Side-chain swaps in a nanobody against E. coli purine nucleoside phosphoramidase

How can one binder cover greasy side chains while satisfying the charges and backbone polar groups beside them? That is the problem posed by this site on Escherichia coli purine nucleoside phosphoramidase, a surface made mostly of loops, where isoleucines and prolines lie among acidic and basic residues. The structures and binding outcomes below are computer predictions from a modelled interface, not measurements.

Target sequence: MAEETIFSKIIRREIPSDIVYQDDLVTAFRDISPQAPTHILIIPNILIPTVNDVSAEHEQALGRMITVAAKIAEQEGIAEDGYRLIMNTNRHGGQEVYHIHMHLLGGRPLGPMLAHKGL

Starting nanobody: QVQLVESGGGLVQAGGSLRLSCAASGFTDGIYMMAWFRRAPGKEREFVAAILEDKERAYYTDSVKGRFTISRDHAKNTVSLQMNSLRPEDTAVYYCARMDYYKEGGLLQYYIYWGQGTRVTVSA

The two are predicted to dock like this:
């Protein structure tokens, strides 16, 4: 049996979450600690721990995440001004839950892609 | 000592209303939700409604949308569930819950505190 994550429980509505979209392949819900006016996580319903674990059989779900992102961006009113999609992988990417998820961030200017100070 | 204490359960006729209340004490601040779950006879405990700590965002299971309203009073440290247009199918033990989120080793964790429950019976 596949291991579960907190996101597995959100998909099944076993714990509270603000689900904004759900179909047979993907679920999208608001981040509990948002970093922007719109901060939504879009995840495949099947558990895939990291991007390194994807394969060709996952392509339909991965593609659905993108088309759902576009639909949600329109519903959130951020399609025209723009938004950012981010997937984090492992420690250096800052992955916090080992169930792949794509951040949809928008509703304000988001700043540089990376926050750093070179001198 | 953390504690969640429910009140307001009882017997009501279908179409009636009840207001459940949950008093929270002993908790520290952080990122959390307050929630109501219910367990009907012979069924698993299921999500009913939740409200985020900022009280601006509430979530409901589909079967109660438009009939139930979750609200929070920060001054009294309470969360309430106003239940209108009650149906026999709403008969259950209702549990107050607090779901805390925290990070450990860069990984997101959560913990759920449960109340003891208050019984709601909706007669035909």
């Amino acid at each position: 049996m596949a291991e579960e994550t907190i996101f597995s429980k959100i998909i099944r509505r076993e714990i509270p979450s603000d689900i904004v979209y759900q179909d047979d392949l993907v679920t999208a819900f608001r981040d509990i600690s948002p970093q922007a006016p719109t901060h939504i996580l879009i995840i495949p319903n099947i558990l895939i721990p990291t991007v390194n674990d994807v394969s060709a059989e996952h392509e339909q779900a991965l593609g659905r995440m993108i088309t759902v992102a576009a639909k949600i961006a329109e519903q959130e009113g951020i399609a025209e001004d723009g938004y950012r999609l981010i997937m984090n992988t492992n420690r250096h990417g800052g992955q916090e839950v080992y169930h792949i998820h794509m951040h949809l961030l928008g509703g304000r200017p988001l700043g540089p892609m990376l926050a750093h100070k070179g001198l | 000592q953390v504690q969640l204490v429910e009140s307001g359960g009882g017997l009501v006729q279908a179409g009636g209303s009840l207001r459940l209340s949950c008093a929270a004490s002993g908790f520290t601040d952080g990122i959390y939700m307050m929630a109501w779950f219910r367990r009907a006879p012979g069924k698993e405990r299921e999500f009913v409604a939740a409200i985020l700590e900022d009280k601006e965002r509430a979530y409901y299971t589909d079967s109660v949308k438009g009939r139930f309203t979750i609200s929070r009073d920060h001054a009294k440290n309470t969360v309430s569930l106003q239940m209108n247009s009650l149906r026999p199918e709403d008969t259950a033990v209702y549990y107050c819950a607090r779901m805390d989120y925290y990070k450990e080793g860069g990984l997101l964790q959560y913990y759920i505190y449960w109340g003891q429950g208050t019984r709601v019976t909706v007669s035909a």

Numbering runs sequentially along each chain, not by an antibody scheme, and residues are the binder's unless marked as the target's. Each trial is made from and compared with the current lead, initially the starting nanobody.

Trial 1. Do L52->Y in CDR2 and M99->F in CDR3 do anything to binding at all?

Prediction: Not really, the pair is neutral. Y52 keeps leucine's contact with target I32 and adds a hydrogen bond to the backbone of target D18, while F99 covers target I15 and P16 as methionine does. M33 loses target I32, which may offset the additions. Neither swap is kept.

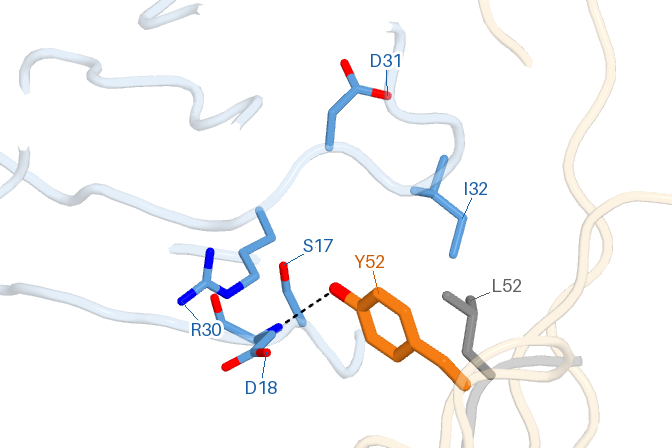
L52->Y near target D18 and I32, with the old side chain gray, the new one orange and target residues blue. These views use one predicted model apiece and draw its polar contacts as dashes; the text follows the consensus of the predictions, so the two can differ.

Trial 2. Do M33->Q in CDR1 and K55->T in CDR2 weaken the interaction with the target?

Prediction: No, it tightens greatly. Methionine simply rests against target P16 and I32, whereas glutamine keeps the isoleucine contact and hydrogen-bonds to the proline's backbone. Position 55 has no steady contact before or after, so the amide is the likelier cause, though the swaps are not tested separately. Both enter the current lead.

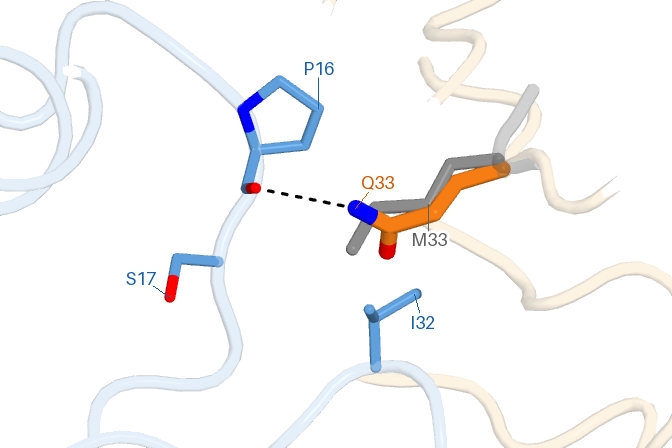
M33->Q beside target P16, S17 and I32.

Trial 3. What do Y59->H in CDR2 and K103->H in CDR3 do to affinity?

Prediction: They lower it sharply. H59 retains tyrosine's contacts with target P16, S17 and D18. H103, probably uncharged, replaces a salt bridge to target E96 with a hydrogen bond, so lost charge pairing is a plausible cost. The current lead stands.

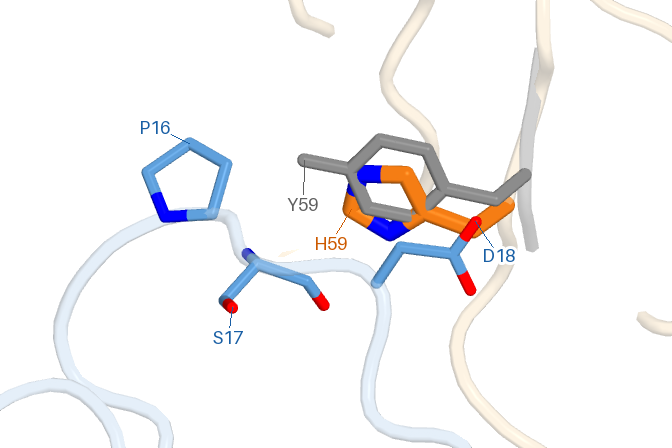
Y59->H beside target P16, S17 and D18.

Trial 4. Say the binder receives I31->E in CDR1 and K103->W. Gain, loss, or no real change in binding?

Prediction: Loss. I31 only grazes target I32 and S33, and glutamate hydrogen-bonds to that serine. Tryptophan hydrogen-bonds to target E96 but cannot form lysine's salt bridge, and L52 and Y101 each lose a hydrophobic contact. The new bonds apparently fail to compensate, and both swaps are dropped.

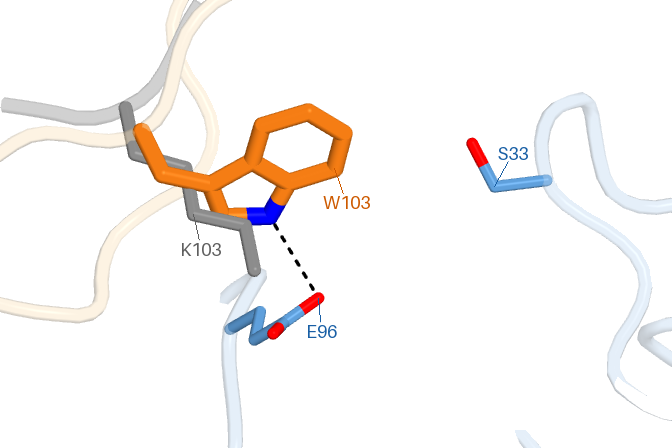
K103->W with target S33 and E96.

Trial 5. Is the nanobody a worse binder than the current lead after L107->R in CDR3?

Prediction: No, it binds slightly better. Both side chains lie against target Y98, so the contacts do not explain the difference. Arginine may suit the negative charge of nearby target E96, although no salt bridge appears. R107 is carried forward.

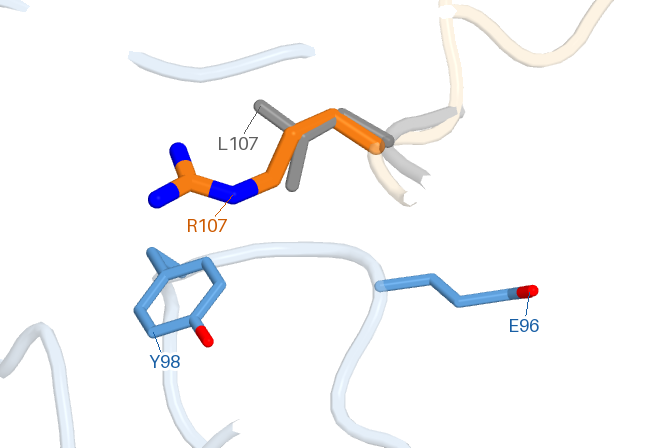
L107->R near target E96 and Y98.

Trial 6. Is M99->I expected to increase affinity?

Prediction: No; no change is expected. Methionine reaches target I6, I15 and P16, while the shorter, branched isoleucine reaches only the proline. New contacts elsewhere, including a hydrogen bond from Y59 to that proline's backbone, may balance this. The current lead keeps M99.

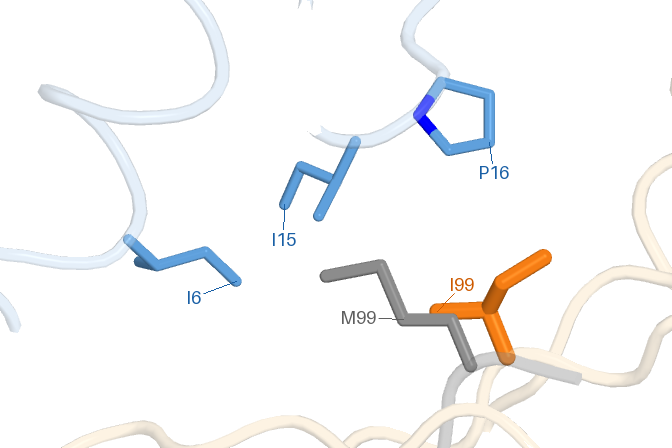
M99->I with target I6, I15 and P16.

Trial 7. Do E56->G in CDR2 and R107->L affect binding at all?

Prediction: Yes, they weaken it. Neither residue at 56 holds a steady contact. Leucine at 107 keeps target Y98 and adds target E96, while R57 loses target R30. The decline fits a mild preference for arginine at 107, though glycine may also loosen CDR2. Neither swap is kept.

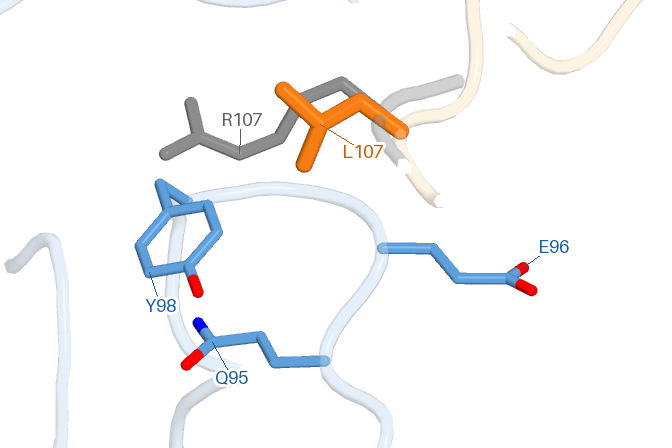
R107->L near target Q95, E96 and Y98.

Trial 8. Does D54->S in CDR2, together with M99->I, weaken the interaction?

Prediction: No, it tightens slightly. Serine brushes target I32 and P34, where aspartate has no steady contact. I99 again touches only target P16, while L108 gains target I6 and Y110 gains target I15. Since M99->I alone is neutral, the benefit probably comes from the small, uncharged serine or from the combination. Both join the current lead.

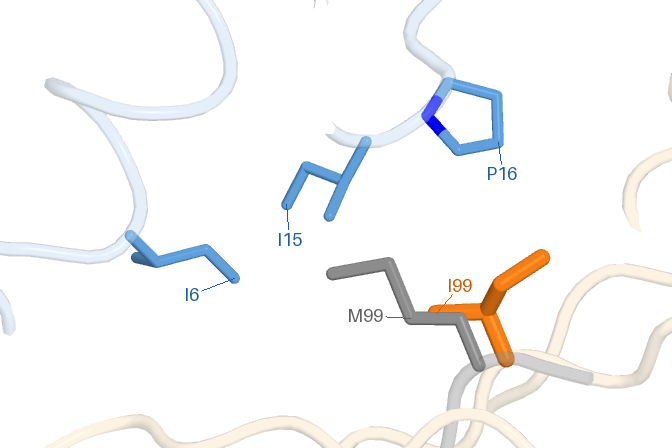
M99->I beside target I6, I15 and P16.

Trial 9. What do Q33->I and R107->K do to affinity?

Prediction: They lower it greatly. Isoleucine cannot make glutamine's hydrogen bond to the backbone of target P16, and Y59 loses its backbone bonds to target P16 and S17 too. Lysine preserves arginine's charge and light contacts, which points to position 33 as the likelier cause. The pair is discarded.

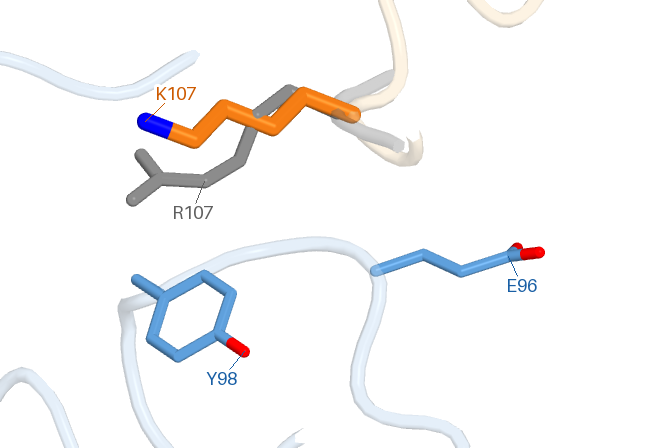
R107->K near target E96 and Y98.

Trial 10. Suppose Y59->H is combined with I112->M in CDR3. Gain, loss, or no real change?

Prediction: No real change. Histidine keeps tyrosine's packing and its bond to the backbone of target S17, though not the bond to target P16. Either residue at 112 only skims target I15. This tolerance suggests that K103->H is the main liability in trial 3. The current lead is unchanged.

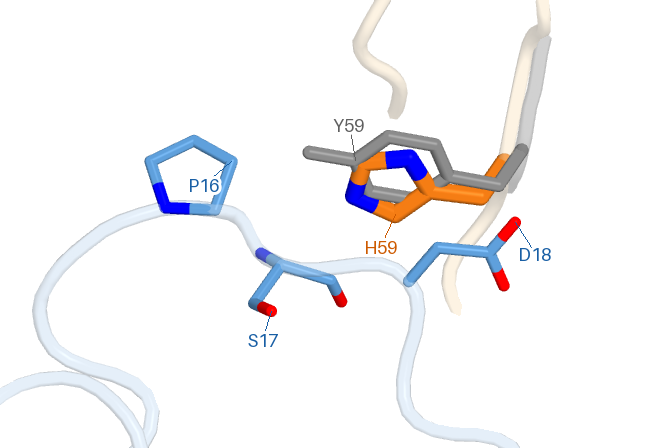
Y59->H with target P16, S17 and D18.

Trial 11. Does K103->R leave a worse binder than the current lead?

Prediction: No, it binds about the same. Arginine reproduces lysine's packing and salt bridge with target E96. Alongside the histidine and tryptophan variants, this suggests that positive charge matters more here than exact shape. K103 stays.

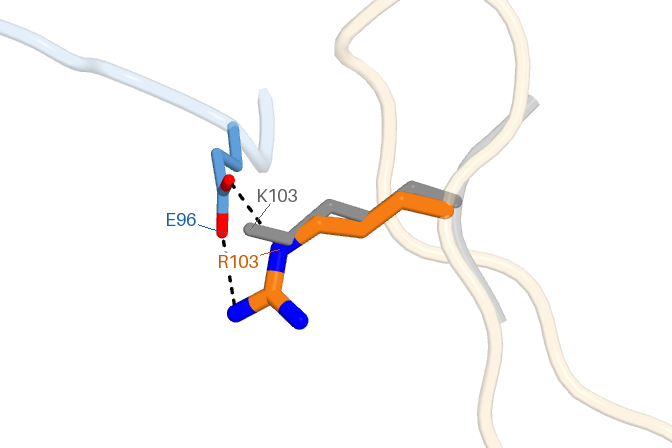
K103->R beside target E96.

Trial 12. Are R57->W in CDR2 and I99->W expected to increase affinity?

Prediction: No; a large decrease is expected. In the current lead, R57 lies against target R30 and I99 against target P16. The variant cannot be placed reliably on the target, so its contacts are unknown. Two bulky indoles may simply not fit, and neither is kept.

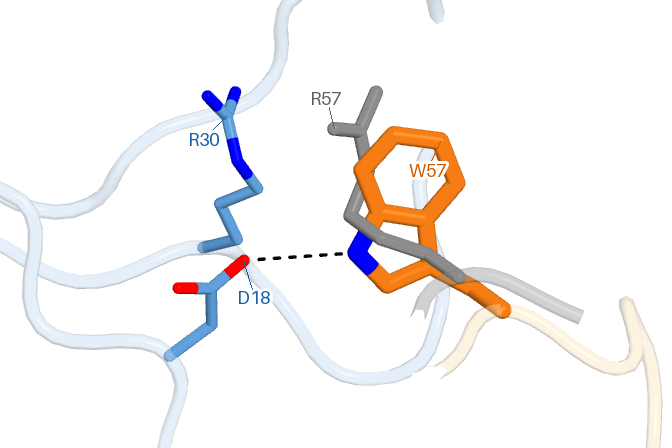
R57->W with target D18 and R30.

Trial 13. Do I31->L and the CDR3 swap Y101->F make any difference to binding?

Prediction: Yes, they weaken it. Leucine keeps target I32 and adds target S33, and phenylalanine covers target I6 and I32 as tyrosine does. These local contacts do not explain the decline. Farther away, K103 loses its packing and L108 its backbone hydrogen bond with target E96, hinting at a shift in CDR3. Both swaps are dropped.

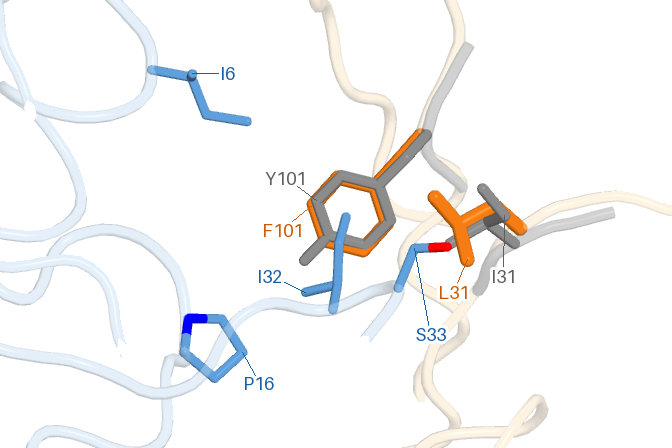
Y101->F and I31->L with target I6, P16, I32 and S33.

Trial 14. Does Q109->N in CDR3 weaken the interaction?

Prediction: No, it is essentially unaffected. Glutamine has no steady contact, and the shorter asparagine only grazes target I6. The backbone bond between L108 and target E96 disappears here too, so its loss alone seems tolerable. Q109 stays.

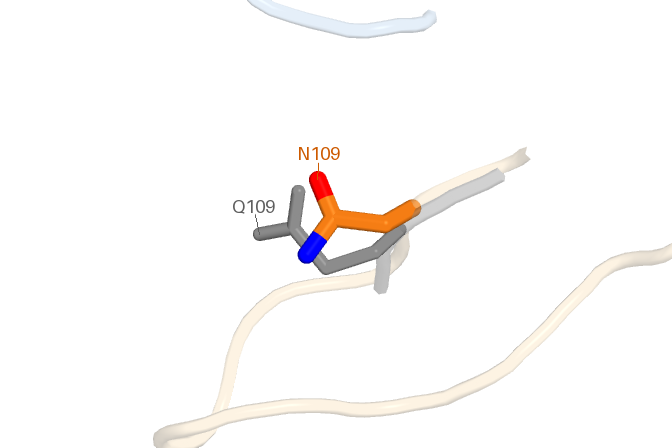
Q109->N, with no target residue close enough to be drawn.

Trial 15. What happens to affinity with Q33->F and Y101->W?

Prediction: It falls steeply. Phenylalanine touches target P16 and I32 but gives up glutamine's backbone hydrogen bond. Tryptophan adds target I15 to tyrosine's contacts, yet framework F37 loses target P16 and L52 loses target I32. The larger rings may displace their neighbors as well as costing a polar anchor. The current lead stands.

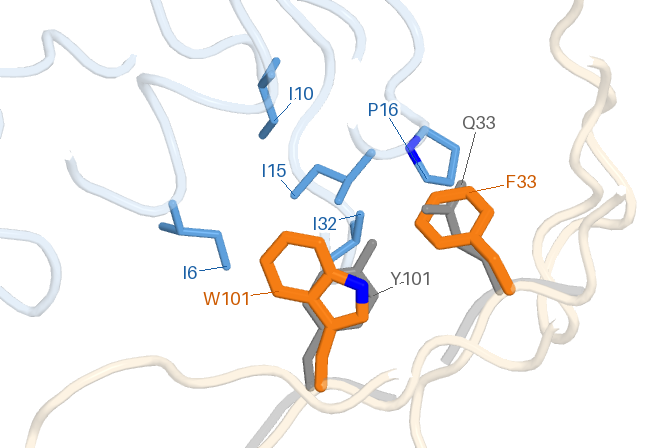
Y101->W and Q33->F among target I6, I15, P16 and I32.

Trial 16. Say CDR3 takes L108->Y and I112->Y. Gain, loss, or no real change?

Prediction: Loss. Y108 keeps target V97 and hydrogen-bonds to target E96, but lacks leucine's backbone pairing with that glutamate and its contact with target I6. Y112, like isoleucine, makes only glancing contacts. The rings may fit this loop less well, though neither can be singled out. Neither is kept.

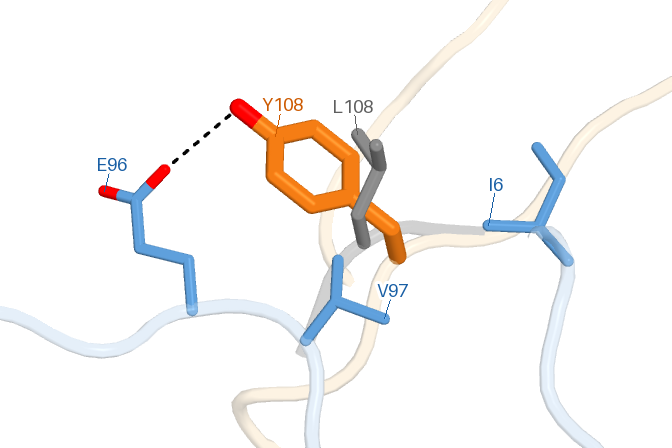
L108->Y with target I6, E96 and V97.

Trial 17. Is the nanobody a worse binder than the current lead after R57->Y?

Prediction: Yes, it binds worse. Arginine sits against target R30 despite their like charges, whereas tyrosine touches and hydrogen-bonds to both target D18 and R30. Those contacts look favorable and do not explain the result. Perhaps arginine's attraction to target D18 outweighs the repulsion. R57 stays.

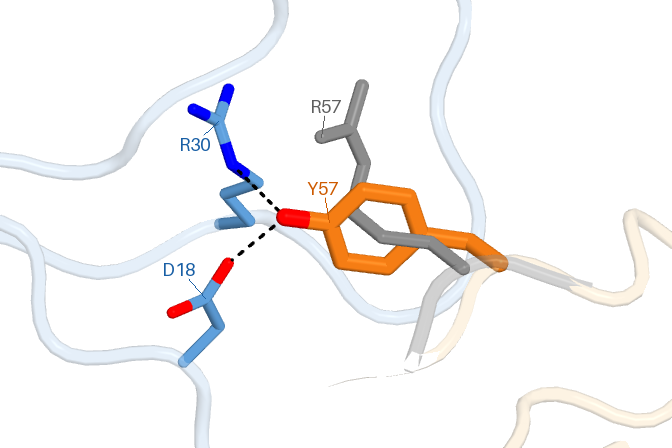
R57->Y beside target D18 and R30.

Trial 18. Is Q33->E, with A58->T in CDR2, expected to raise affinity?

Prediction: No; a decrease is expected. Glutamate has nearly glutamine's shape but, when charged, cannot donate a hydrogen bond, and the link to the backbone of target P16 vanishes. T58 merely brushes target D18, where alanine has no steady contact, so the missing donor is the likelier cause. Both swaps are dropped.

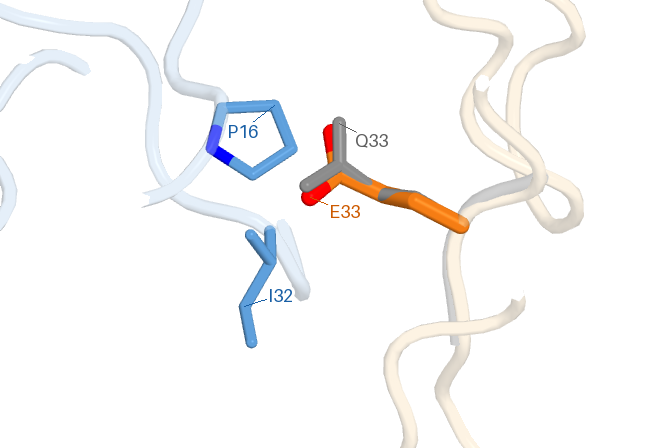
Q33->E near target P16 and I32.

Trial 19. Do L52->R and R57->Y do anything to binding?

Prediction: Yes, they weaken it. R52 keeps leucine's contact with target I32 and adds a hydrogen bond to the backbone of target D31, while Y57 again bonds to target D18 and R30. R57->Y is unfavorable alone, and L52->R does not rescue it. The current lead stands.

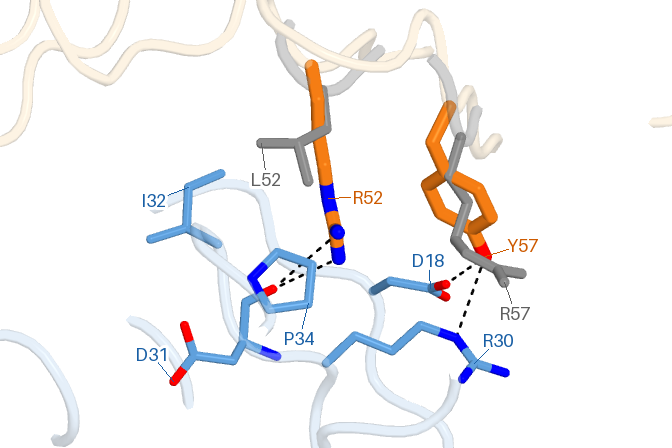
R57->Y and L52->R with target D18, R30, D31 and I32.

The best design overall comes from trial 8 and carries M33->Q, D54->S, K55->T, M99->I and L107->R. It is predicted to bind far better than the start, with moderate confidence in the modelled interface.

Final sequence: QVQLVESGGGLVQAGGSLRLSCAASGFTDGIYQMAWFRRAPGKEREFVAAILESTERAYYTDSVKGRFTISRDHAKNTVSLQMNSLRPEDTAVYYCARIDYYKEGGRLQYYIYWGQGTRVTVSA

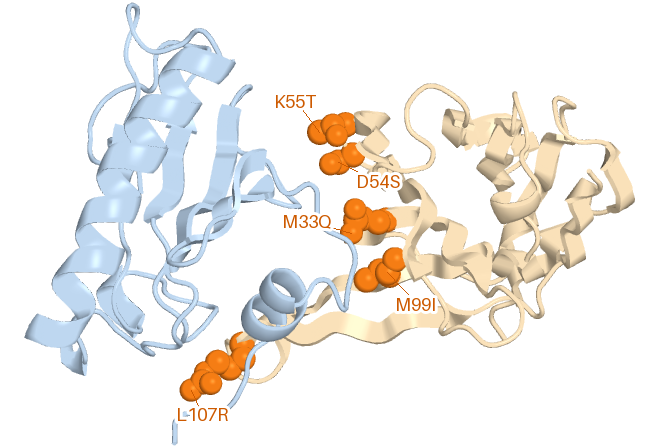
The whole final complex, with the target pale blue, the binder pale orange and side chains that differ from the start as orange spheres.

The predictions favor a hydrophobic cover with a few well-placed polar groups. F37, F47 and I99 surround target P16; I31, L52 and Y101 meet target I32; and Y101, L108 and Y110 cover target I6. Within that cover, position 33 is best served by glutamine, which can donate a hydrogen bond to the backbone of target P16. Position 59 suits a hydrogen-bonding ring beside target S17, and position 103 suits lysine or arginine opposite target E96. Arginine is preferred over tyrosine at 57 and, slightly, over leucine at 107.

The predictions argue against losing the donor at 33 or the positive charge at 103, and against paired bulky aromatics at 57 and 99, 33 and 101, or 108 and 112. Much of this rests on swaps made in pairs, and extra contacts alone are no reliable sign of stronger predicted binding.